# Designing a minibinder against a DUF2188 domain-containing protein

The target was a small protein containing DUF2188, a domain of unknown function.

Target sequence: MANGKSWLKALLEIIKVIFESSRSNTTPSTWHQHVVPYEGDWAVRREGNKRITSKHRKQSTAIIKAKRLAKKHKADVIIHREDGTIRERIACD

The binder was a 91-residue miniprotein.

Starting binder sequence: DEEIFNGVVEVLRQYFDEVVIRYPEGPKEGVALTLKRGKRVYPALFYFDKKKDVYILDIYRNLIEFVRITFKKDKNGNIYFYVKVYRYPNQ

Predicted structure:
């Protein structure tokens, strides 16, 4: 392995800059669906939308809705835990 | 790729206060990470894109922004990466 440390130092510096910057690129719309905690319940939200698509008392119901929406466009479902972390990503071919 | 992933984790732990790693429970999933700095928690996913033959680290800054870092290892073992920050259009 030649010089693995150089790419690590470069990566660290870029992470520092990026997480201190507001600059971003606009990305094309997607049909990926997120299942997220929302006001004590669960919400289905299309990735890139600020507003939720639907609210559900149970995560299981939200997941079913998200899968249905994602399958129409062969998109993924990203399921979050109650603390907001990603639990699972399901590909809908 | 273990070398890329281990390097990524090493770097993330230098910048973020906490890095929690969750390995996939099924064959289709990437490695989930939780990155914490101060009061902020950033969900992230490290995975392989078969179509482009690259490894990808996506870090979600918020509901509409994510950082994508793309890694490729050439035949000689050299590691290259590039970074883009994406913001979805307001809908």
């Amino acid at each position: 392995m030649a010089n693995g440390k150089s790419w690590l130092k470069a990566l660290l510096e870029i992470i520092k800059v990026i997480f201190e910057s507001s600059r971003s690129n606009t990305t094309p719309s997607t049909w990926h669906q997120h299942v997220v905690p929302y006001e004590g319940d669960w919400a289905v939200r299309r990735e890139g939308n600020k507003r939720i698509t639907s609210k559900h008392r149970k995560q299981s119901t939200a997941i079913i809705k998200a899968k249905r929406l994602a399958k129409k466009h062969k998109a993924d479902v990203i399921i979050h835990r109650e603390d907001g972390t990603i639990r699972e990503r399901i590909a809908c071919d | 790729d273990e070398e890329i992933f281990n390097g990524v984790v090493e770097v993330l732990r230098q910048y973020f206060d906490e890095v929690v790693i969750r390995y996939p429970e099924g064959p289709k999933e990437g490695v989930a990470l939780t990155l914490k700095r101060g009061k902020r928690v950033y969900p992230a996913l490290f995975y392989f894109d078969k179509k482009k033959d690259v490894y990808i680290l996506d870090i979600y800054r918020n509901l509409i922004e994510f950082v994508r870092i793309t890694f490729k290892k050439d035949k000689n073992g050299n590691i290259y990466f590039y970074v883009k920050v994406y913001r979805y259009p307001n809908q």

All structures and outcomes here were computed, with changes in binding reflecting a prediction model's assessment of each interface rather than any measurement.

The starting site included a largely hydrophobic target helix, from Trp7 to Phe19, the loop after it, and a region of strands and loops bearing His34, Glu47, Arg81 and Ile86. Each trial altered the best design so far, called the template.

## Trial 1: Tyr88Leu

The Tyr88Leu form of the binder was predicted to grip the target about as tightly as the starting design, which remained the template. Tyr88, in the binder's final loop, had lain against target Thr27, Thr30, Glu47 and Gly48 and hydrogen-bonded to Glu47. Leucine, which has no hydroxyl, met target Arg89 instead as the binder repositioned. The original contacts appeared dispensable.

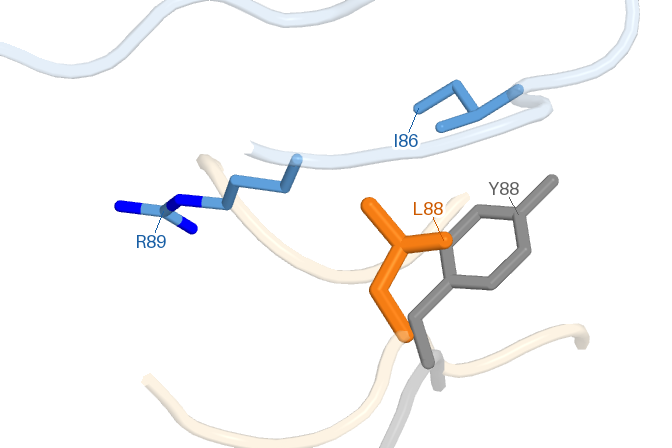
Tyr88Leu near target Ile86 and Arg89, with the old binder overlaid on the new pose, the old side chain gray, the new one orange and target residues blue. The close-ups each come from a single predicted structure, whose polar contacts are dashed; the discussion ignores those that don't recur across predictions.

## Trial 2: Ala32Gly

The binder was altered by Ala32Gly, and its predicted grip tightened, making this the template. Both residues, in the binder's second strand, only grazed target Ile86. Elsewhere, binder Gly30 gained a backbone-to-backbone hydrogen bond with target Arg87, and binder Arg37 a salt bridge with target Glu20. Removing the methyl group may have let the neighboring loop settle against the target.

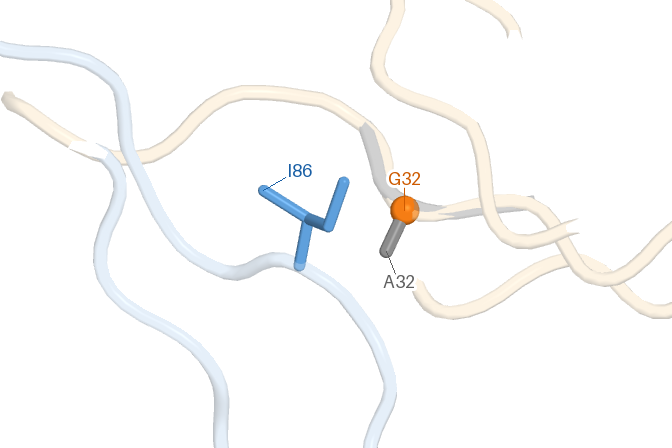
Ala32Gly beside target Ile86, with the old binder overlaid on the new pose.

## Trial 3: Gln14Arg

Predicted binding after Gln14Arg was on par with that of the template, which was kept. In the binder's first helix, glutamine and arginine both rested against target Leu12. Either can offer methylene groups to a leucine, and the added charge found no partner.

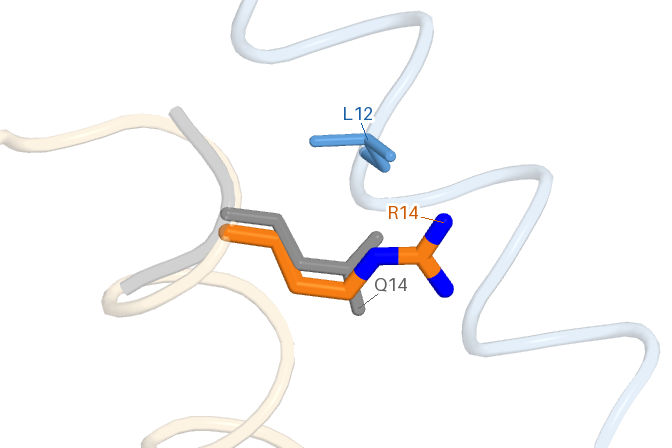
Gln14Arg beside target Leu12.

## Trial 4: Asn90Leu

The Asn90Leu variant left predicted affinity about level and was not adopted. Near the binder's C-terminus, asparagine had brushed target Ser29, Gly48 and Asn49, while leucine only brushed Lys50. This polar edge seemed to offer a hydrophobic side chain little to bury itself against.

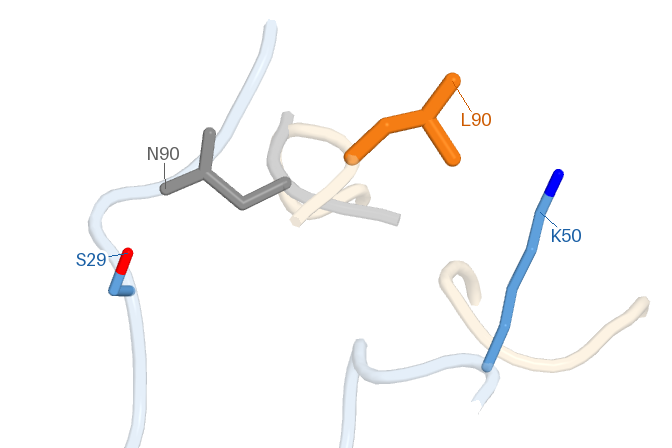
Asn90Leu near target Ser29 and Lys50.

## Trial 5: Lys28Ser, Gly30Leu and Tyr86Phe

Together, Lys28Ser, Gly30Leu and Tyr86Phe compromised predicted affinity and were discarded. All lay in binder loops. Ser28 lost lysine's faint contact with target Glu88, and Phe86, like the tyrosine, stayed marginal near target Thr27. Leu30 lost glycine's backbone hydrogen bond with target Arg87, and binder Glu29 lost its salt bridge with target Arg81. Disturbance around position 30 was a plausible cause, but no replacement was isolated here.

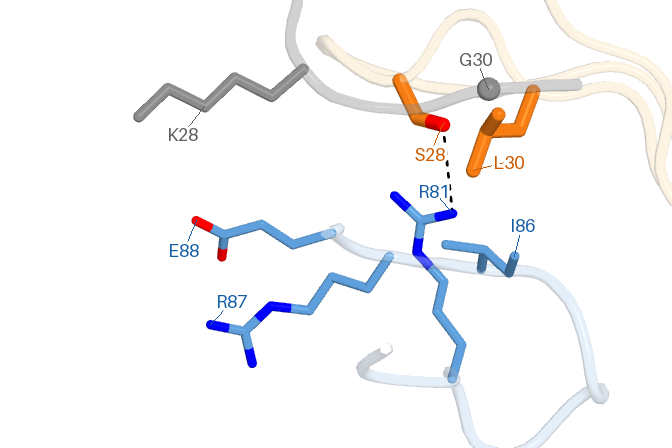
Gly30Leu and Lys28Ser near target Arg81, Ile86, Arg87 and Glu88.

## Trial 6: Leu45Phe

Predicted engagement of the target intensified with Leu45Phe, which became the template. Leucine, in the binder's third strand, had touched target Ile86 and Glu88, and the broader ring also reached Arg87. Binder Glu25 gained a salt bridge with target Arg81, although binder Tyr60 lost hydrogen bonds to target Glu47 and Arg89. Fuller coverage of this stretch may have helped in this template.

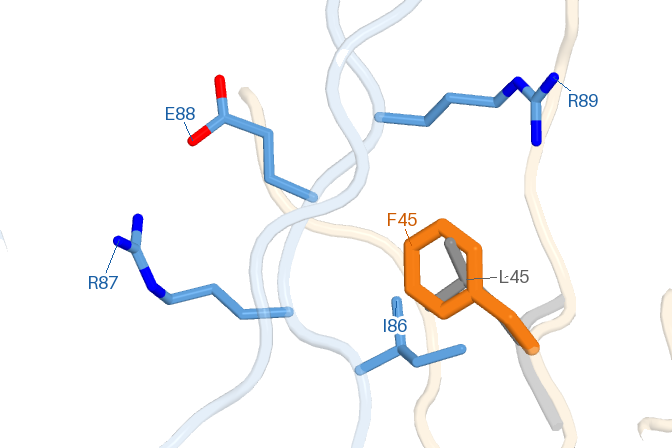
Leu45Phe against target Ile86, Arg87, Glu88 and Arg89.

## Trial 7: Gly30Ala

The Gly30Ala form was predicted to grip the target far less tightly and was dropped. Glycine's backbone hydrogen bond with target Arg87 disappeared, alanine merely grazed target Arg81, and the binder moved. Leucine had lost the same bond in trial 5. This binder loop probably needed the close approach or unusual backbone angles that glycine permits.

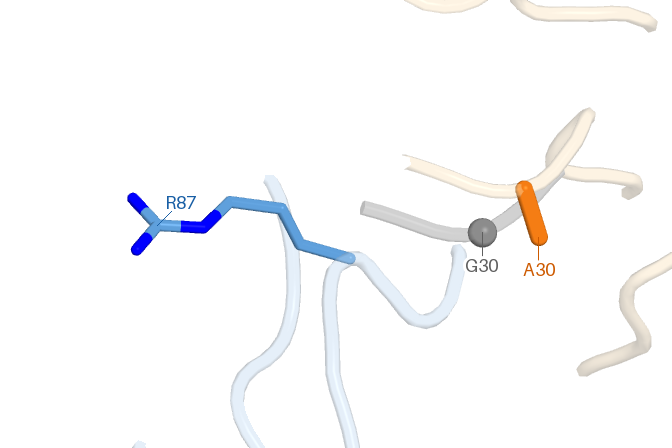
Gly30Ala beside target Arg87.

## Trial 8: Glu25Leu

The binder was altered by Glu25Leu, and its predicted grip loosened greatly, so the template stood. This loop glutamate had formed a salt bridge with target Arg81, whereas leucine found no lasting partner. The binder reoriented, and its Arg22 and Glu29 also lost hold of Arg81. An acidic loop apparently suited this arginine-rich part of the target.

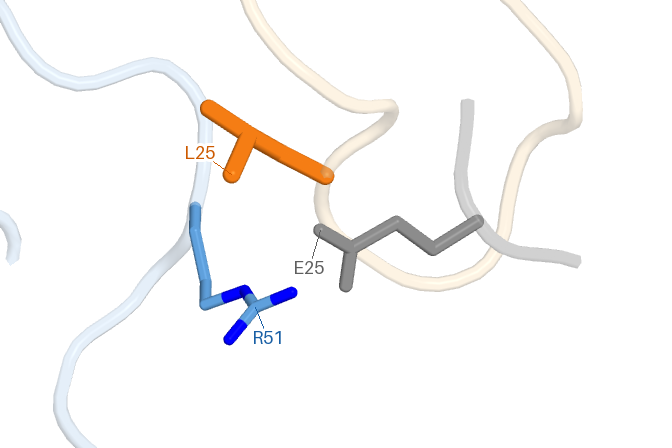
Glu25Leu with target Arg51, with the old binder overlaid on the new pose.

## Trial 9: Glu65His

Predicted binding after Glu65His was better than that of the template, and the replacement was carried forward. Glutamate, in the binder's fifth strand, had made no consistent contact, while histidine made a backbone hydrogen bond to target Glu47. Binder Phe45 and Tyr60 also gained contact with target Arg89, the latter through a hydrogen bond. Removing a negative charge near Glu47 may have eased the approach.

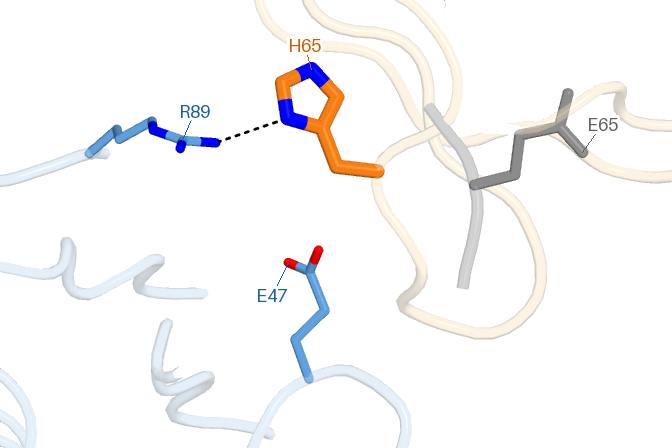
Glu65His near target Glu47 and Arg89, with the old binder overlaid on the new pose.

## Trial 10: Tyr60Ser

The Tyr60Ser variant suffered a large loss of predicted affinity and was rejected. From the binder's fourth strand, tyrosine had nestled against target His34 and Ile86 and hydrogen-bonded to Arg89. Serine kept none of these contacts. It retained a hydroxyl, but presumably lacked the reach to deliver it and the ring to fill the space.

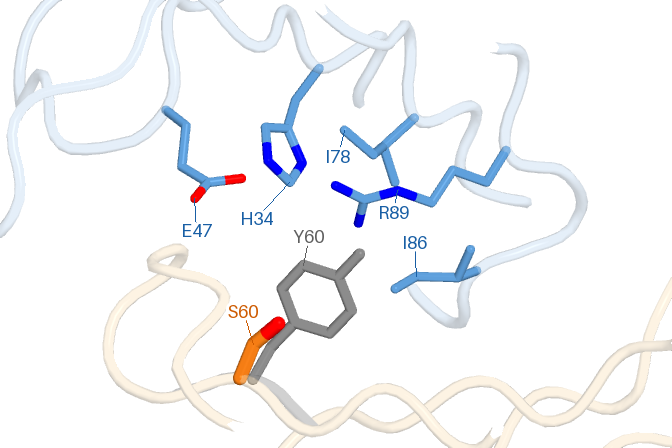
Tyr60Ser among target His34, Glu47, Ile78, Ile86 and Arg89.

## Trial 11: Tyr88Trp

The Tyr88Trp replacement left predicted affinity about the same, and the template was unchanged. By now binder Tyr88 lay against target Ile18, Ser21 and Arg23, with a hydrogen bond to Arg23. Tryptophan covered the same residues and traded that bond for a backbone hydrogen bond to target Asn25, apparently an even exchange.

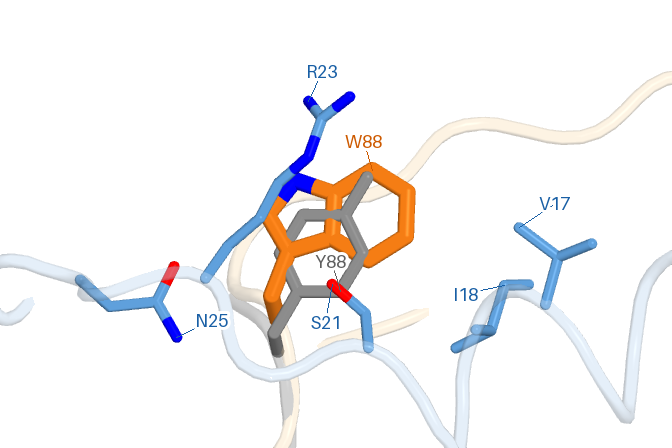
Tyr88Trp near target Val17, Ile18, Ser21, Arg23 and Asn25.

## Trial 12: Tyr60Lys

Predicted engagement waned sharply with Tyr60Lys, which was set aside. Lysine preserved none of tyrosine's contacts with target His34, Ile86 and Arg89. The binder shifted, and its Arg22 separated from target Arg81 and Asp83. Positive charge near Arg89 may have hurt, but since neutral serine also fared badly, losing tyrosine's ring and hydrogen bond was the simpler explanation.

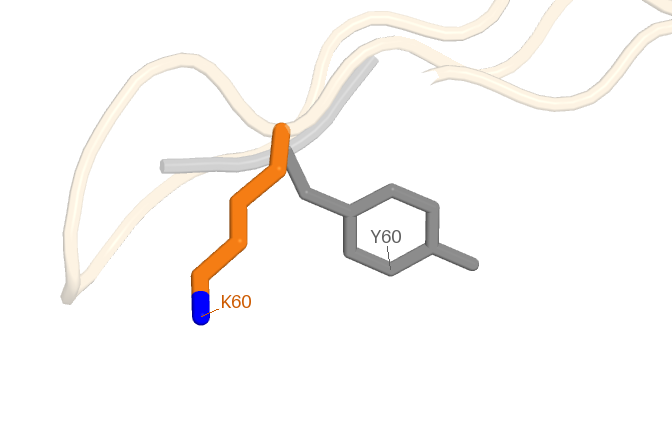
Tyr60Lys, with the old binder overlaid on the new pose and no target residue close enough to be drawn.

## Trial 13: Tyr15Phe

The Tyr15Phe form was predicted to grip about as tightly as the template and was not kept. In the binder's first helix, phenylalanine maintained tyrosine's contacts with target Ile15, Lys16 and Phe19, giving up Glu20. The ring thus seemed to matter more than the hydroxyl against the target helix.

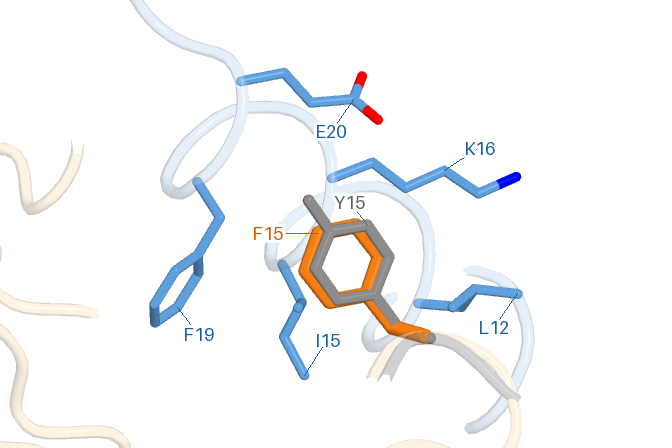
Tyr15Phe against target Leu12, Ile15, Lys16, Phe19 and Glu20.

## Trial 14: Pro43Gln

The binder was altered by Pro43Gln, and its predicted grip tightened, giving a new template. Proline, in the binder's third strand, had skimmed target Ile86, and glutamine lightly touched Gly84 and Thr85 as well. Binder Asn62 and Leu63 gained backbone hydrogen bonds with target Arg45 and Gly48, respectively, while binder His65 lost its bond to Glu47. Glutamine's faint contacts explained little, but restoring the backbone NH that proline lacks may have relaxed the strand.

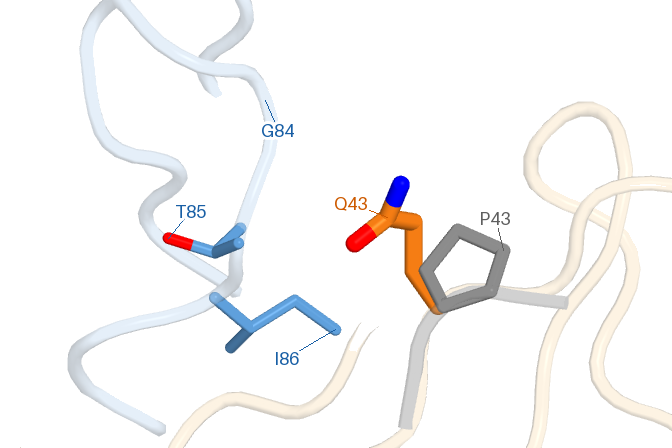
Pro43Gln beside target Gly84, Thr85 and Ile86.

## Trial 15: Lys28Arg, Tyr60Arg and His65Lys

Predicted binding after Lys28Arg, Tyr60Arg and His65Lys was far worse than that of the template, which stayed. The binder moved, and none of the new residues kept a stable target contact. Tyr60's interactions with target His34, Ile86 and Arg89 vanished, as did the light contacts of Lys28 with target Glu88 and of His65 with target Glu47 and Arg89. Earlier trials suggested that losing Tyr60 could suffice, though the effects were not separated.

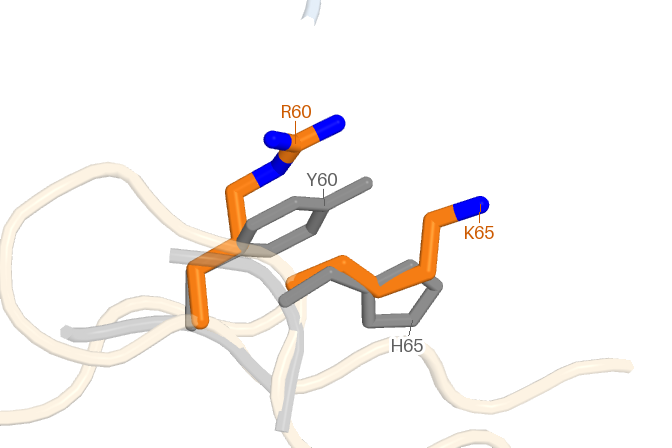
Tyr60Arg and His65Lys, with the old binder overlaid on the new pose and no target residue near enough to be drawn.

## Trial 16: Arg68Asp

The Arg68Asp variant lost predicted affinity and was not retained. Arg68, in the binder's fifth strand, had sat close to the like-charged target Arg89. Reversing the charge might have created a salt bridge, but the short aspartate made no persistent contact. The contacts did not explain the loss.

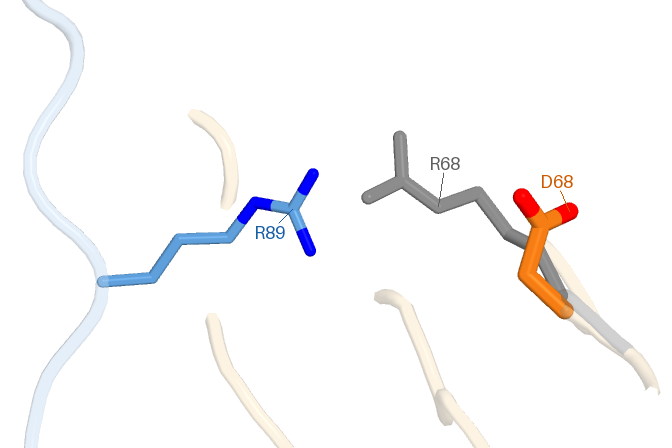
Arg68Asp near target Arg89.

## Trial 17: Phe45Leu, Arg87Tyr and Tyr88Trp

Together, Phe45Leu, Arg87Tyr and Tyr88Trp boosted predicted affinity and were carried forward. The restored Leu45 matched phenylalanine's contacts with target Ile86 through Arg89, so a ring was not required there. In the binder's final loop, Arg87 had touched only target Pro28, whereas Tyr87 stretched along Asn25 through Pro28. Trp88 kept tyrosine's contacts with target Ile18, Ser21 and Arg23 and its backbone bond to Asn25, and lay more closely against Asn25.

Wider aromatic coverage of this target loop may have helped, but no replacement could be credited alone, and Tyr88Trp by itself had been neutral on an earlier template. Binder Glu25 also lost its salt bridge with target Arg81, suggesting that this particular pairing was not essential.

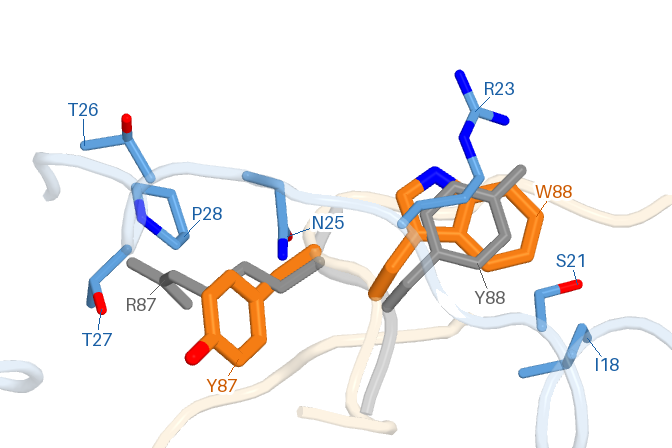
Tyr88Trp and Arg87Tyr against target Ile18, Ser21, Arg23 and Asn25 through Pro28.

## The final design

The design from trial 17 was the best overall, with a confidently modelled interface and far better predicted binding than the start. It carried Ala32Gly, Pro43Gln, Glu65His, Arg87Tyr and Tyr88Trp, with position 45 back at leucine.

Final binder sequence: DEEIFNGVVEVLRQYFDEVVIRYPEGPKEGVGLTLKRGKRVYQALFYFDKKKDVYILDIYRNLIHFVRITFKKDKNGNIYFYVKVYYWPNQ

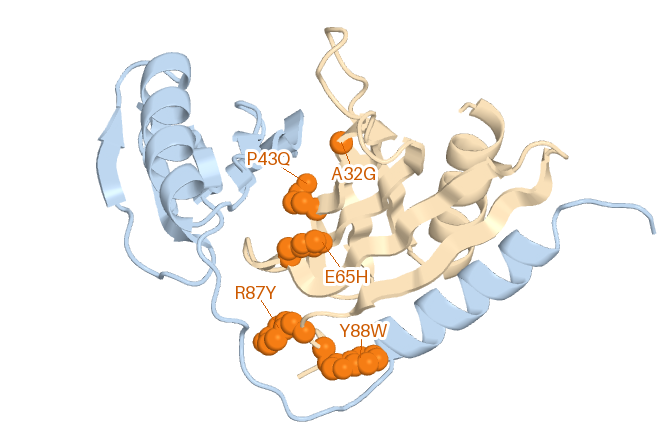
The final complex, with the target pale blue, the binder pale orange and side chains differing from the start as orange spheres.

## What this target wants from a binder

The predictions favored a hydrophobic face against the target helix. Binder Val11, Phe16, Tyr42, Ile59, Phe66, Ile69, Phe71, Ile79, Phe81, Val83 and Val85 supplied it, although none was varied, along with position 15, where either tyrosine or phenylalanine served.

Against the target's Arg81 to Arg89 stretch, the predictions most clearly favored binder Tyr60, for its ring and hydrogen bond, and Gly30, for backbone pairing with target Arg87. They also favored an acidic loop bearing Glu25 and Glu29, glycine at 32, glutamine over proline at 43, leucine or phenylalanine at 45, and histidine over glutamate at 65. Aromatic residues at binder positions 87 and 88 covered the loop after the target helix, though their separate value remained uncertain. Binder positions 14 and 90 tolerated the replacements tried.

The predictions argued against adding a side chain at binder position 30, making Glu25 hydrophobic, exchanging Tyr60 for a small or basic residue, or reversing the charge of Arg68 merely because it sat near a target arginine.